Reshaping a nanobody against a LysR-type protein

An aspartate flanked by other acidic residues stood out on a helix of the target, an HTH lysR-type domain-containing protein from Actinomycetes. Further back along the same helix lay a methionine, an alanine and a valine, with arginines among them. The binder was a 112-residue nanobody, numbered here sequentially along its chain. All structures and binding outcomes below came from computation, and none was measured.

Target sequence: MSLTALRVFRAVAEQGTFTTAAASLGYTQSAVSRQIAAIERVAGAELLERRRDGVRLTAAGRVVMRCAAVVLDEIDATARELSGLPGEAGTVRLG

Starting nanobody: EVQLVESGGGLVQAGGSLRLSCVASGITFPIDYIAWYRQPPGNERDWVATISRRRTRYADSVKGRFTVSRDNAKNTLYLQMNSLEPEDTATYYCWDIFNDIWGQGTLVTVSS

The predicted pose of the binder on its target:
């Protein structure tokens, strides 16, 4: 399970459509779909269900979303902390 | 039982400012992951911003104009909206995504 897949999943869950998530991340819709399929394969369950007005989280999706929220917050916080260290000038990337 | 109640909506001139509140009652402690959404008249619901435990994230359309903050003592989330435009006209909701709980919404109308 990659950080990219978690970021894509969060974007889809929050934005409600694959199209808006793809646009916000600078990905194609097919790339977004591929990342969702990958995280669903790891989870062993569908995490999103199609609705007339977009997608919403399944019960399994809410479990994974809680995990994704914590993990991504901690990774982002670590990256910010690293960028604040003396002698560091560039962007720090984790993952 | 958890409830979310939005307030602070109203009519405002383009270029103006407005501050919305989302009060959580019957609270699940702490308020760790709440999002603001908006639904323009006749359109789909759009994500606006999310406050999580350690950060706030914003949709590109509102970045630099809207700010989310919280007052944990009051279990209240705020949305400060500046430089409002007519396309910001919508009913604004807060959403607890983990519990799938929505507020009833507060209407914001931005006139030109």
């Amino acid at each position: 399970m990659s950080l990219t897949a978690l970021r894509v999943f969060r974007a889809v869950a929050e934005q409600g459509t694959f199209t808006t998530a793809a646009a916000s991340l600078g990905y194609t819709q097919s790339a977004v779909s591929r990342q969702i399929a990958a995280i669903e394969r790891v989870a062993g369950a569908e995490l999103l269900e199609r609705r007339r007005d977009g997608v919403r989280l399944t019960a399994a999706g809410r479990v994974v979303m809680r995990c994704a929220a914590v993990v991504l917050d901690e990774i982002d916080a670590t990256a910010r902390e690293l960028s604040g260290l003396p002698g560091e000038a560039g962007t720090v990337r984790l993952g | 039982e958890v409830q979310l109640v939005e307030s602070g909506g109203g009519l405002v001139q383009a270029g103006g400012s407005l501050r919305l509140s989302c009060v959580a009652s019957g609270i699940t402690f702490p308020i760790d992951y709440i999002a603001w959404y908006r639904q323009p008249p006749g359109n789909e619901r759009d994500w606006v911003a999310t406050i999580s435990r350690r950060r706030t994230r914003y949709a590109d359309s509102v970045k630099g104009r809207f700010t989310v903050s919280r007052d944990n003592a009051k279990n209240t989330l705020y949305l400060q909206m500046n430089s409002l435009e007519p396309e910001d006209t919508a009913t604004y909701y807060c959403w607890d995504i983990f519990n799938d709980i929505w507020g009833q919404g507060t209407l914001v109308t931005v006139s030109s």

In the starting model, the binder's CDR2 faced the acidic stretch formed by the target's Asp73, Glu74 and Asp76, while CDR3 lay against Arg62, Met65, Arg66 and Ala69. CDR1 and the framework reached the target's Glu14, on another helix. Each round made one replacement in the best design so far and was judged against that design.

Round 1 tried I97L in CDR3, which was predicted to be tolerated, with essentially no change in rank. The binder's Ile97 had only grazed the target's Leu57 and Arg62, whereas leucine rested against Leu57 and Met65. Rearranging the branches of a hydrophobic side chain apparently gained little, and isoleucine stayed.

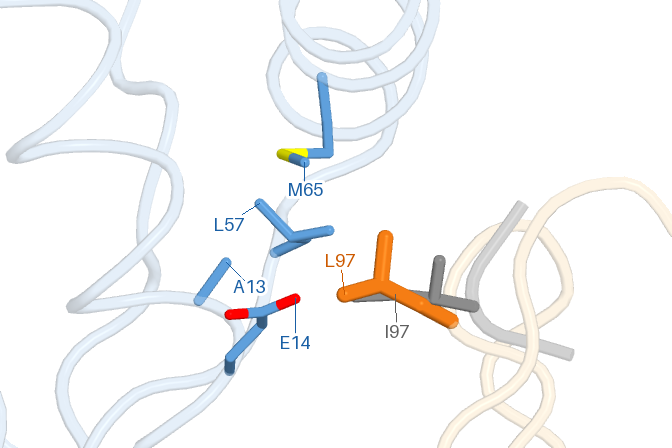
I97L near the target's Leu57 and Met65, with the old side chain in gray, the new one in orange and target residues in blue. Here and below, any dashes link polar atoms that lie close in one sampled model; some don't hold up in repeat predictions, and the text doesn't count them.

In round 2, Y33A in CDR1 ranked far lower. The binder's Tyr33 had hydrogen-bonded to the target's Glu14 and packed against Met65 and Ala69. Alanine has neither the reach nor the polar tip for that job, which may be why no reliable binding pose emerged.

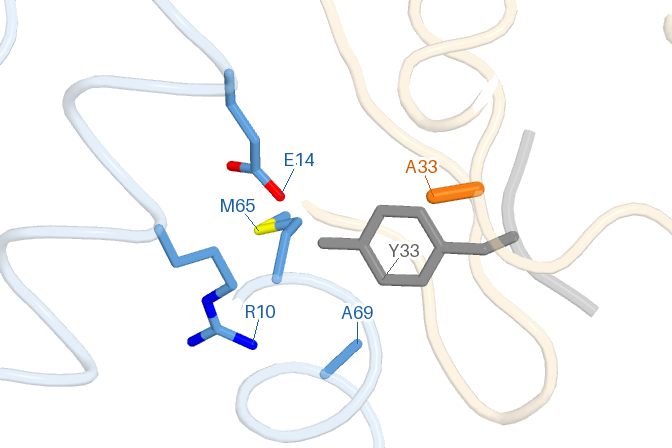
Y33A with the target's Glu14, Met65 and Ala69.

Y33K, in round 3, was predicted to be severely damaging. Lysine might in principle have paired with the target's Glu14, but the model could not place this variant with confidence. A flexible, charged chain was probably a poor substitute for a ring lying on Met65 and Ala69.

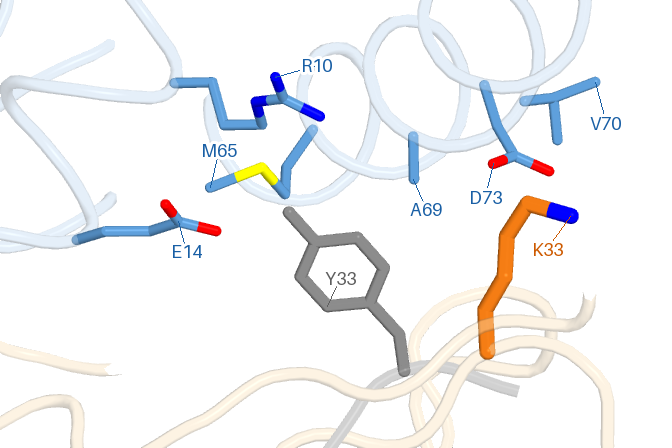
Y33K with the target's Glu14, Met65, Ala69 and Asp73.

Round 4 made F98W in CDR3, and the modelled interface deteriorated. Tryptophan lay against the target's Met65, Arg66 and Ala69, just as phenylalanine had. The larger ring found no new partner, and the contacts alone did not explain the decline.

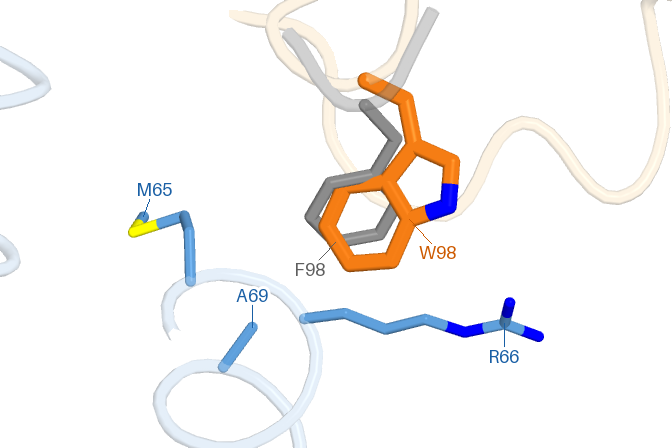
F98W against the target's Met65, Arg66 and Ala69.

Round 5 tried F98R, which ranked higher and was carried forward. Arg98 gave up the phenylalanine's contacts with the target's Met65 and Ala69, but still packed against Arg66 and made a backbone hydrogen bond with it. The whole pose shifted. The binder's Tyr33 and Tyr37 lost their hydrogen bonds to Glu14, and Tyr33 left Met65 for Val70 and Asp73, while the binder's Ser52 also settled against Asp73. An arginine beside an arginine is hardly an obvious match, so the benefit may have come from this reseating more than from the side chain itself.

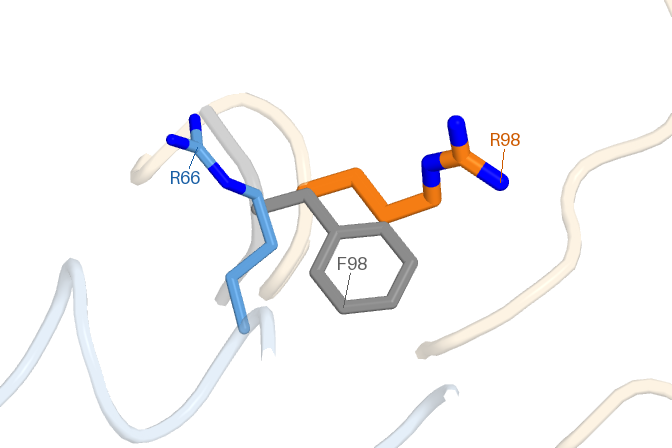
F98R beside the target's Arg66, with the old binder laid onto the new pose.

With S52A in round 6, the modelled interface improved, and the alanine was kept. Ser52, in CDR2, had both hydrogen-bonded to and packed against the target's Asp73, and alanine retained only the packing. Losing a bond does not explain a gain. Perhaps a small methyl group fitted comfortably beside a residue that had other polar partners available.

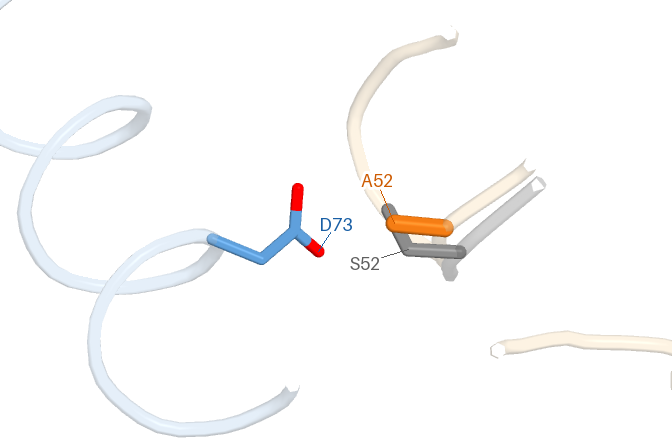
S52A next to the target's Asp73.

Round 7 brought D100A in CDR3, predicted to be very damaging. The binder's Asp100 had rested against the target's Arg62 and formed a salt bridge with it. Without the carboxylate there was no dependable pose, suggesting that this charge pair helped anchor CDR3 at the basic end of the site.

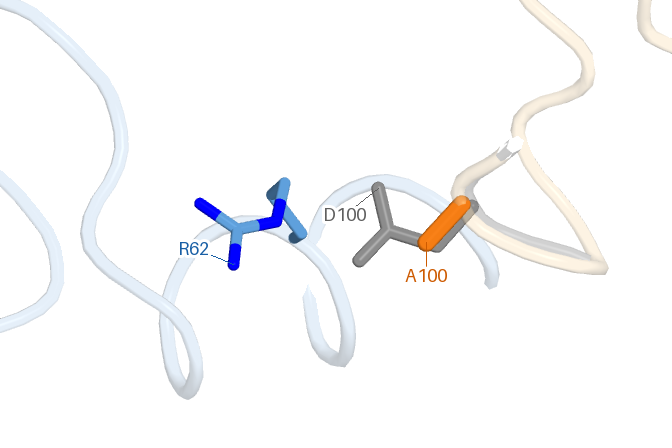
D100A and the target's Arg62, with the variant laid onto the earlier design's pose.

R54N, in round 8, ranked much lower. Arg54 in CDR2 had stretched along the target's Asp73, Glu74 and Ala77, with a backbone hydrogen bond to Asp73 and a salt bridge to Glu74. The variant's placement was uncertain, plausibly because asparagine is too short to cover that surface and has no charge to offer Glu74.

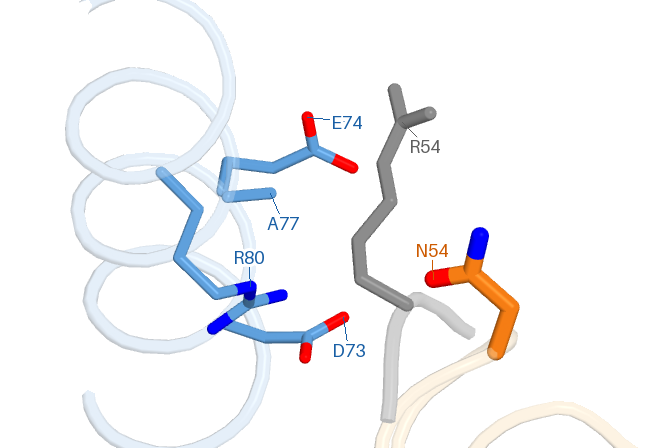
R54N near the target's Asp73, Glu74 and Ala77, overlaid on the earlier design's pose.

Round 9 tested T50H in CDR2, and the modelled interface deteriorated sharply. The binder's Thr50 had only marginal contact with the target's Glu14 by this stage, so lost contacts could hardly account for the absence of a credible pose. The bulkier histidine ring may have lacked room.

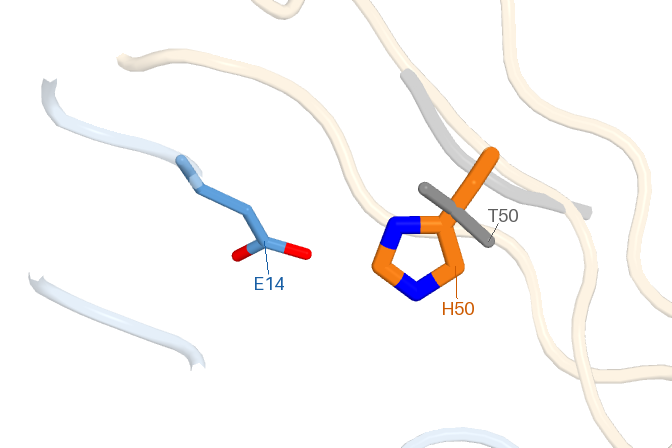
T50H and the target's Glu14, overlaid on the earlier design's pose.

In round 10, A52K ranked far lower. The binder's Ala52 had sat against the target's Asp73, which might seem to invite a positive charge, yet the lysine variant could not be positioned convincingly. Since serine and alanine had both been accommodated, size was the likely problem.

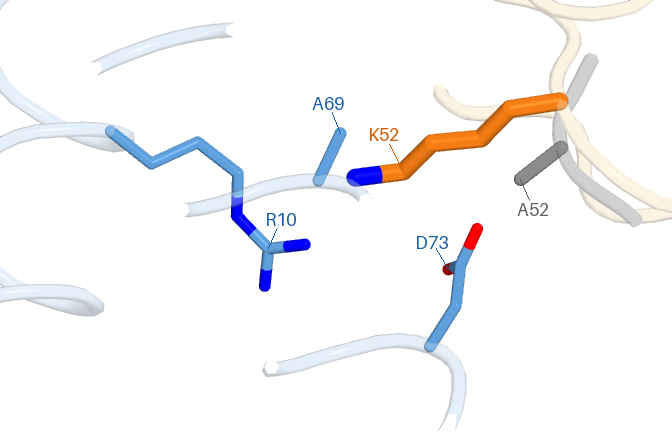
A52K with the target's Arg10, Ala69 and Asp73.

Y33W, in round 11, was predicted to be highly damaging. In the shifted pose, the binder's Tyr33 lay on the target's Ala69, Val70 and Asp73 and hydrogen-bonded to Asp73. Tryptophan yielded no trustworthy complex. It is also aromatic, but its wider ring and differently placed donor probably could not reproduce that arrangement.

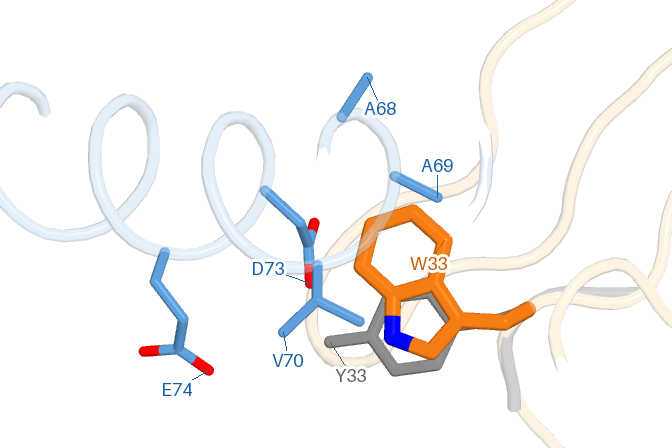
Y33W near the target's Ala69, Val70 and Asp73, overlaid on the earlier design's pose.

Round 12 tried Y33R, which ranked lower. Arginine kept the packing on the target's Ala69 and Val70 and formed a salt bridge with Asp73, while the binder's Arg53 gained one with Glu74. However, the binder's Ala52 and Arg54 lost their contacts with Asp73. The new charge pairs seemed not to make up for loosening CDR2 from that aspartate.

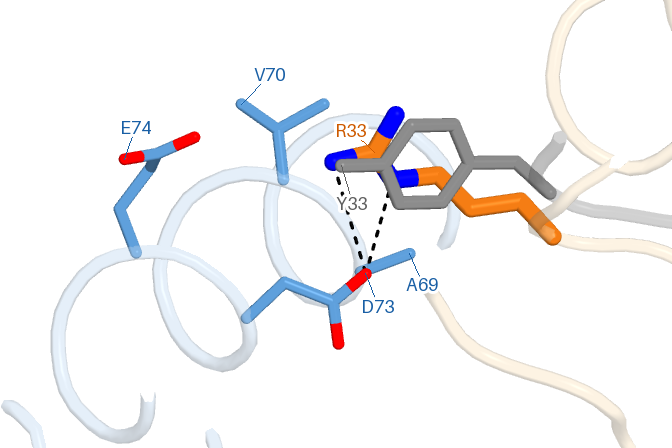
Y33R with the target's Ala69, Val70, Asp73 and Glu74.

R55Q, in round 13, was predicted to be advantageous and became part of the best design so far. Arg55 in CDR2 had pressed against the target's Arg80, putting like charges close together. Glutamine instead hydrogen-bonded to Asp76 and made a backbone hydrogen bond with Asp73, and the binder's Arg54 gained a backbone hydrogen bond with Arg80. A neutral polar group could presumably engage Asp76 without being repelled by the neighbouring arginine.

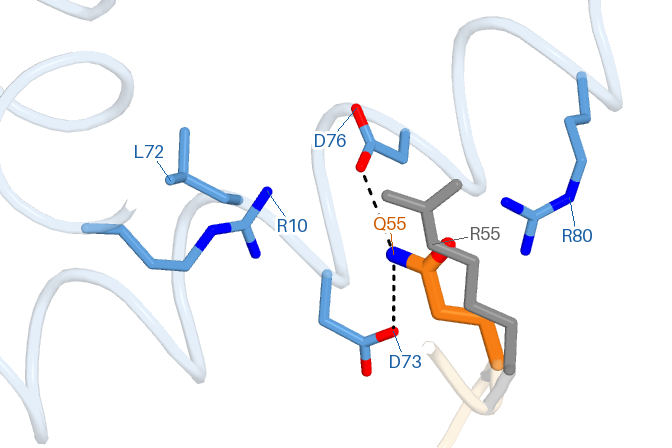
R55Q among the target's Asp73, Asp76 and Arg80.

With R53Y in round 14, the modelled interface deteriorated. This CDR2 position made a backbone hydrogen bond with the target's Asp73 both before and after, so the direct contacts offered no explanation. Arginine may have contributed a longer-range attraction to the acidic stretch.

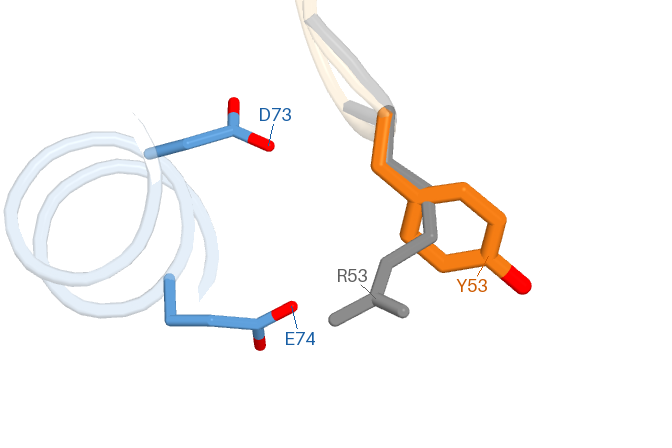
R53Y near the target's Asp73 and Glu74.

Round 15 made R54I, which ranked far lower. Isoleucine kept the backbone hydrogen bond with the target's Asp73 and packed on Asp76 and Ala77, but lost the Glu74 salt bridge and the bond to Arg80. The binder's Arg53 picked up a salt bridge with Asp73, while Ala52 and Gln55 lost contacts there and Ile97 left the target's Ala69. Together with the asparagine result, this suggested that position 54 needed arginine's length and charge.

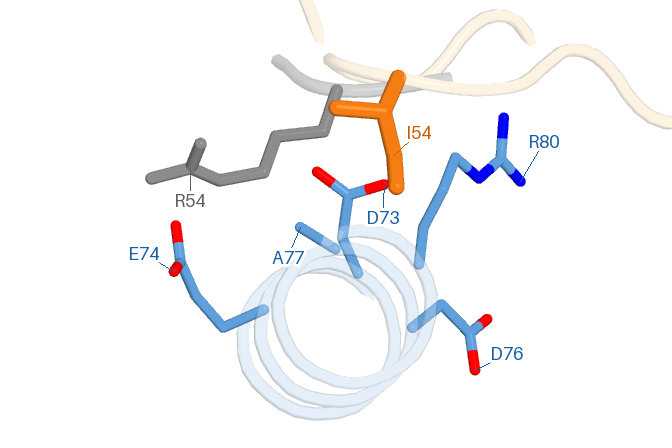
R54I along the target's Asp73, Glu74, Asp76, Ala77 and Arg80.

Q55K, in round 16, was predicted to be strongly damaging. Lysine traded glutamine's hydrogen bonds for a salt bridge with the target's Asp76, but put a positive charge back beside Arg80. The binder's Arg54 gained a salt bridge with Asp73 while losing its packing there and its backbone hydrogen bonds with Asp73 and Arg80. As with the original arginine, the nearby like charge seemed to be a liability.

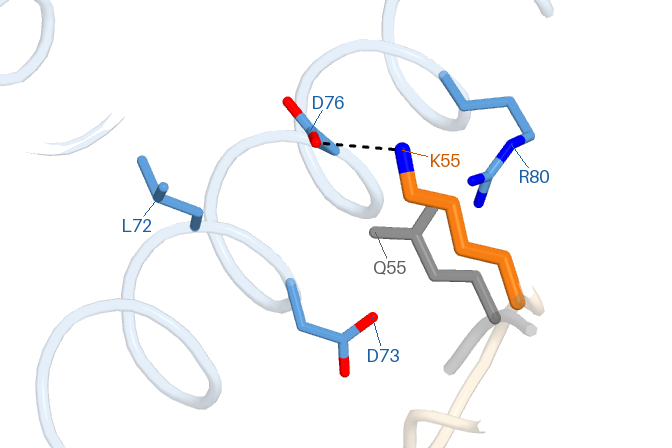
Q55K with the target's Asp73, Asp76 and Arg80.

In round 17, I97E ranked much lower. The binder's Ile97, once peripheral, now packed against the target's Met65, Arg66 and Ala69. Glutamate left the pose unresolved, probably because burying a carboxylate against methionine and alanine cost more than nearby arginines could repay.

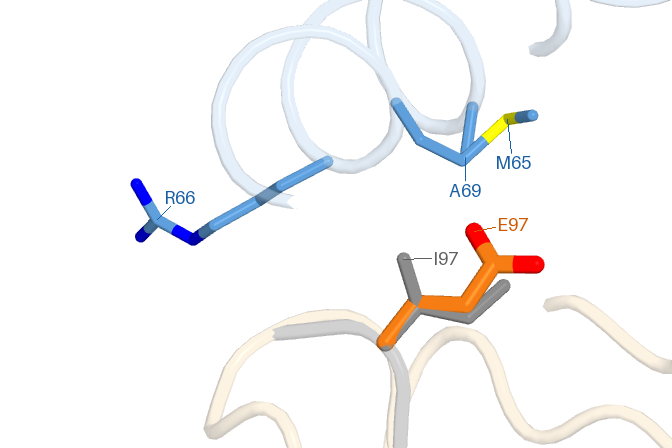
I97E near the target's Met65, Arg66 and Ala69, overlaid on the earlier design's pose.

Round 18 revisited Y33K in the newer background, and the modelled interface deteriorated markedly. Lysine packed on the target's Ala69, Val70 and Asp73 and replaced tyrosine's hydrogen bond with a salt bridge. As with arginine here, the binder's Ala52 and Arg54 lost hold of Asp73, and the binder's Asp32 also came unfavorably close to it. Again, a charge pair appeared to come at the expense of the surrounding fit.

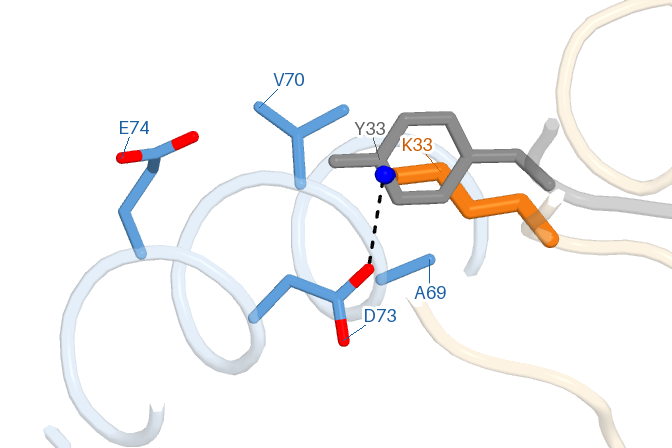
Y33K with the target's Ala69, Val70, Asp73 and Glu74.

Y33F, in round 19, ranked far lower. Phenylalanine lacks only the hydroxyl with which the binder's Tyr33 hydrogen-bonded to the target's Asp73, yet no well-supported pose remained. This suggested that the ring alone was not enough.

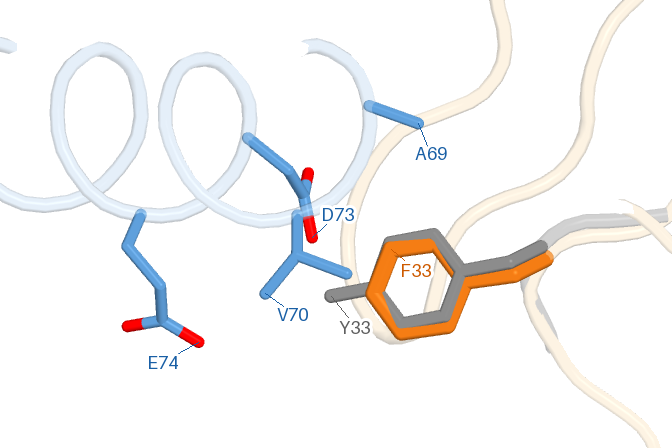
Y33F near the target's Ala69, Val70 and Asp73, overlaid on the earlier design's pose.

The best design overall carried S52A+R55Q+F98R. It ranked far higher than the starting nanobody, and its interface was predicted with confidence.

Final nanobody: EVQLVESGGGLVQAGGSLRLSCVASGITFPIDYIAWYRQPPGNERDWVATIARRQTRYADSVKGRFTVSRDNAKNTLYLQMNSLEPEDTATYYCWDIRNDIWGQGTLVTVSS

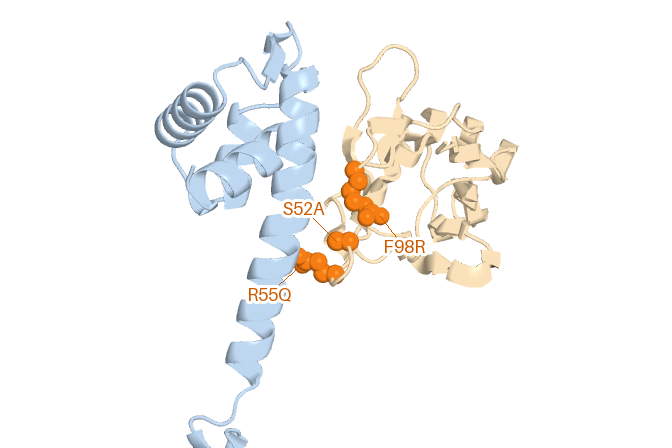
The final complex, with the target in pale blue, the binder in pale orange and side chains that differ from the start as orange spheres.

The predictions favored a binder gathered closely around the target's Asp73. That meant tyrosine at binder position 33, with both ring and hydroxyl, a small residue at 52, and backbone hydrogen bonds involving 53 to 55. Arginine was preferred at 53 and especially at 54, where it reached Glu74, while neutral glutamine suited 55, between Asp76 and Arg80. In CDR3, the predictions favored a hydrophobic residue at 97 against Met65 and Ala69, arginine over an aromatic at 98, and aspartate at 100 facing Arg62. The binder's Trp47, Arg57 and Trp95 also contacted the target but were never varied.

The modelled outcomes argued against bulk at 50 or 52, a negative charge at 97, and a positive charge beside the target's Arg80. They also disfavored new salt bridges that came at the cost of the packing and backbone hydrogen bonds around Asp73.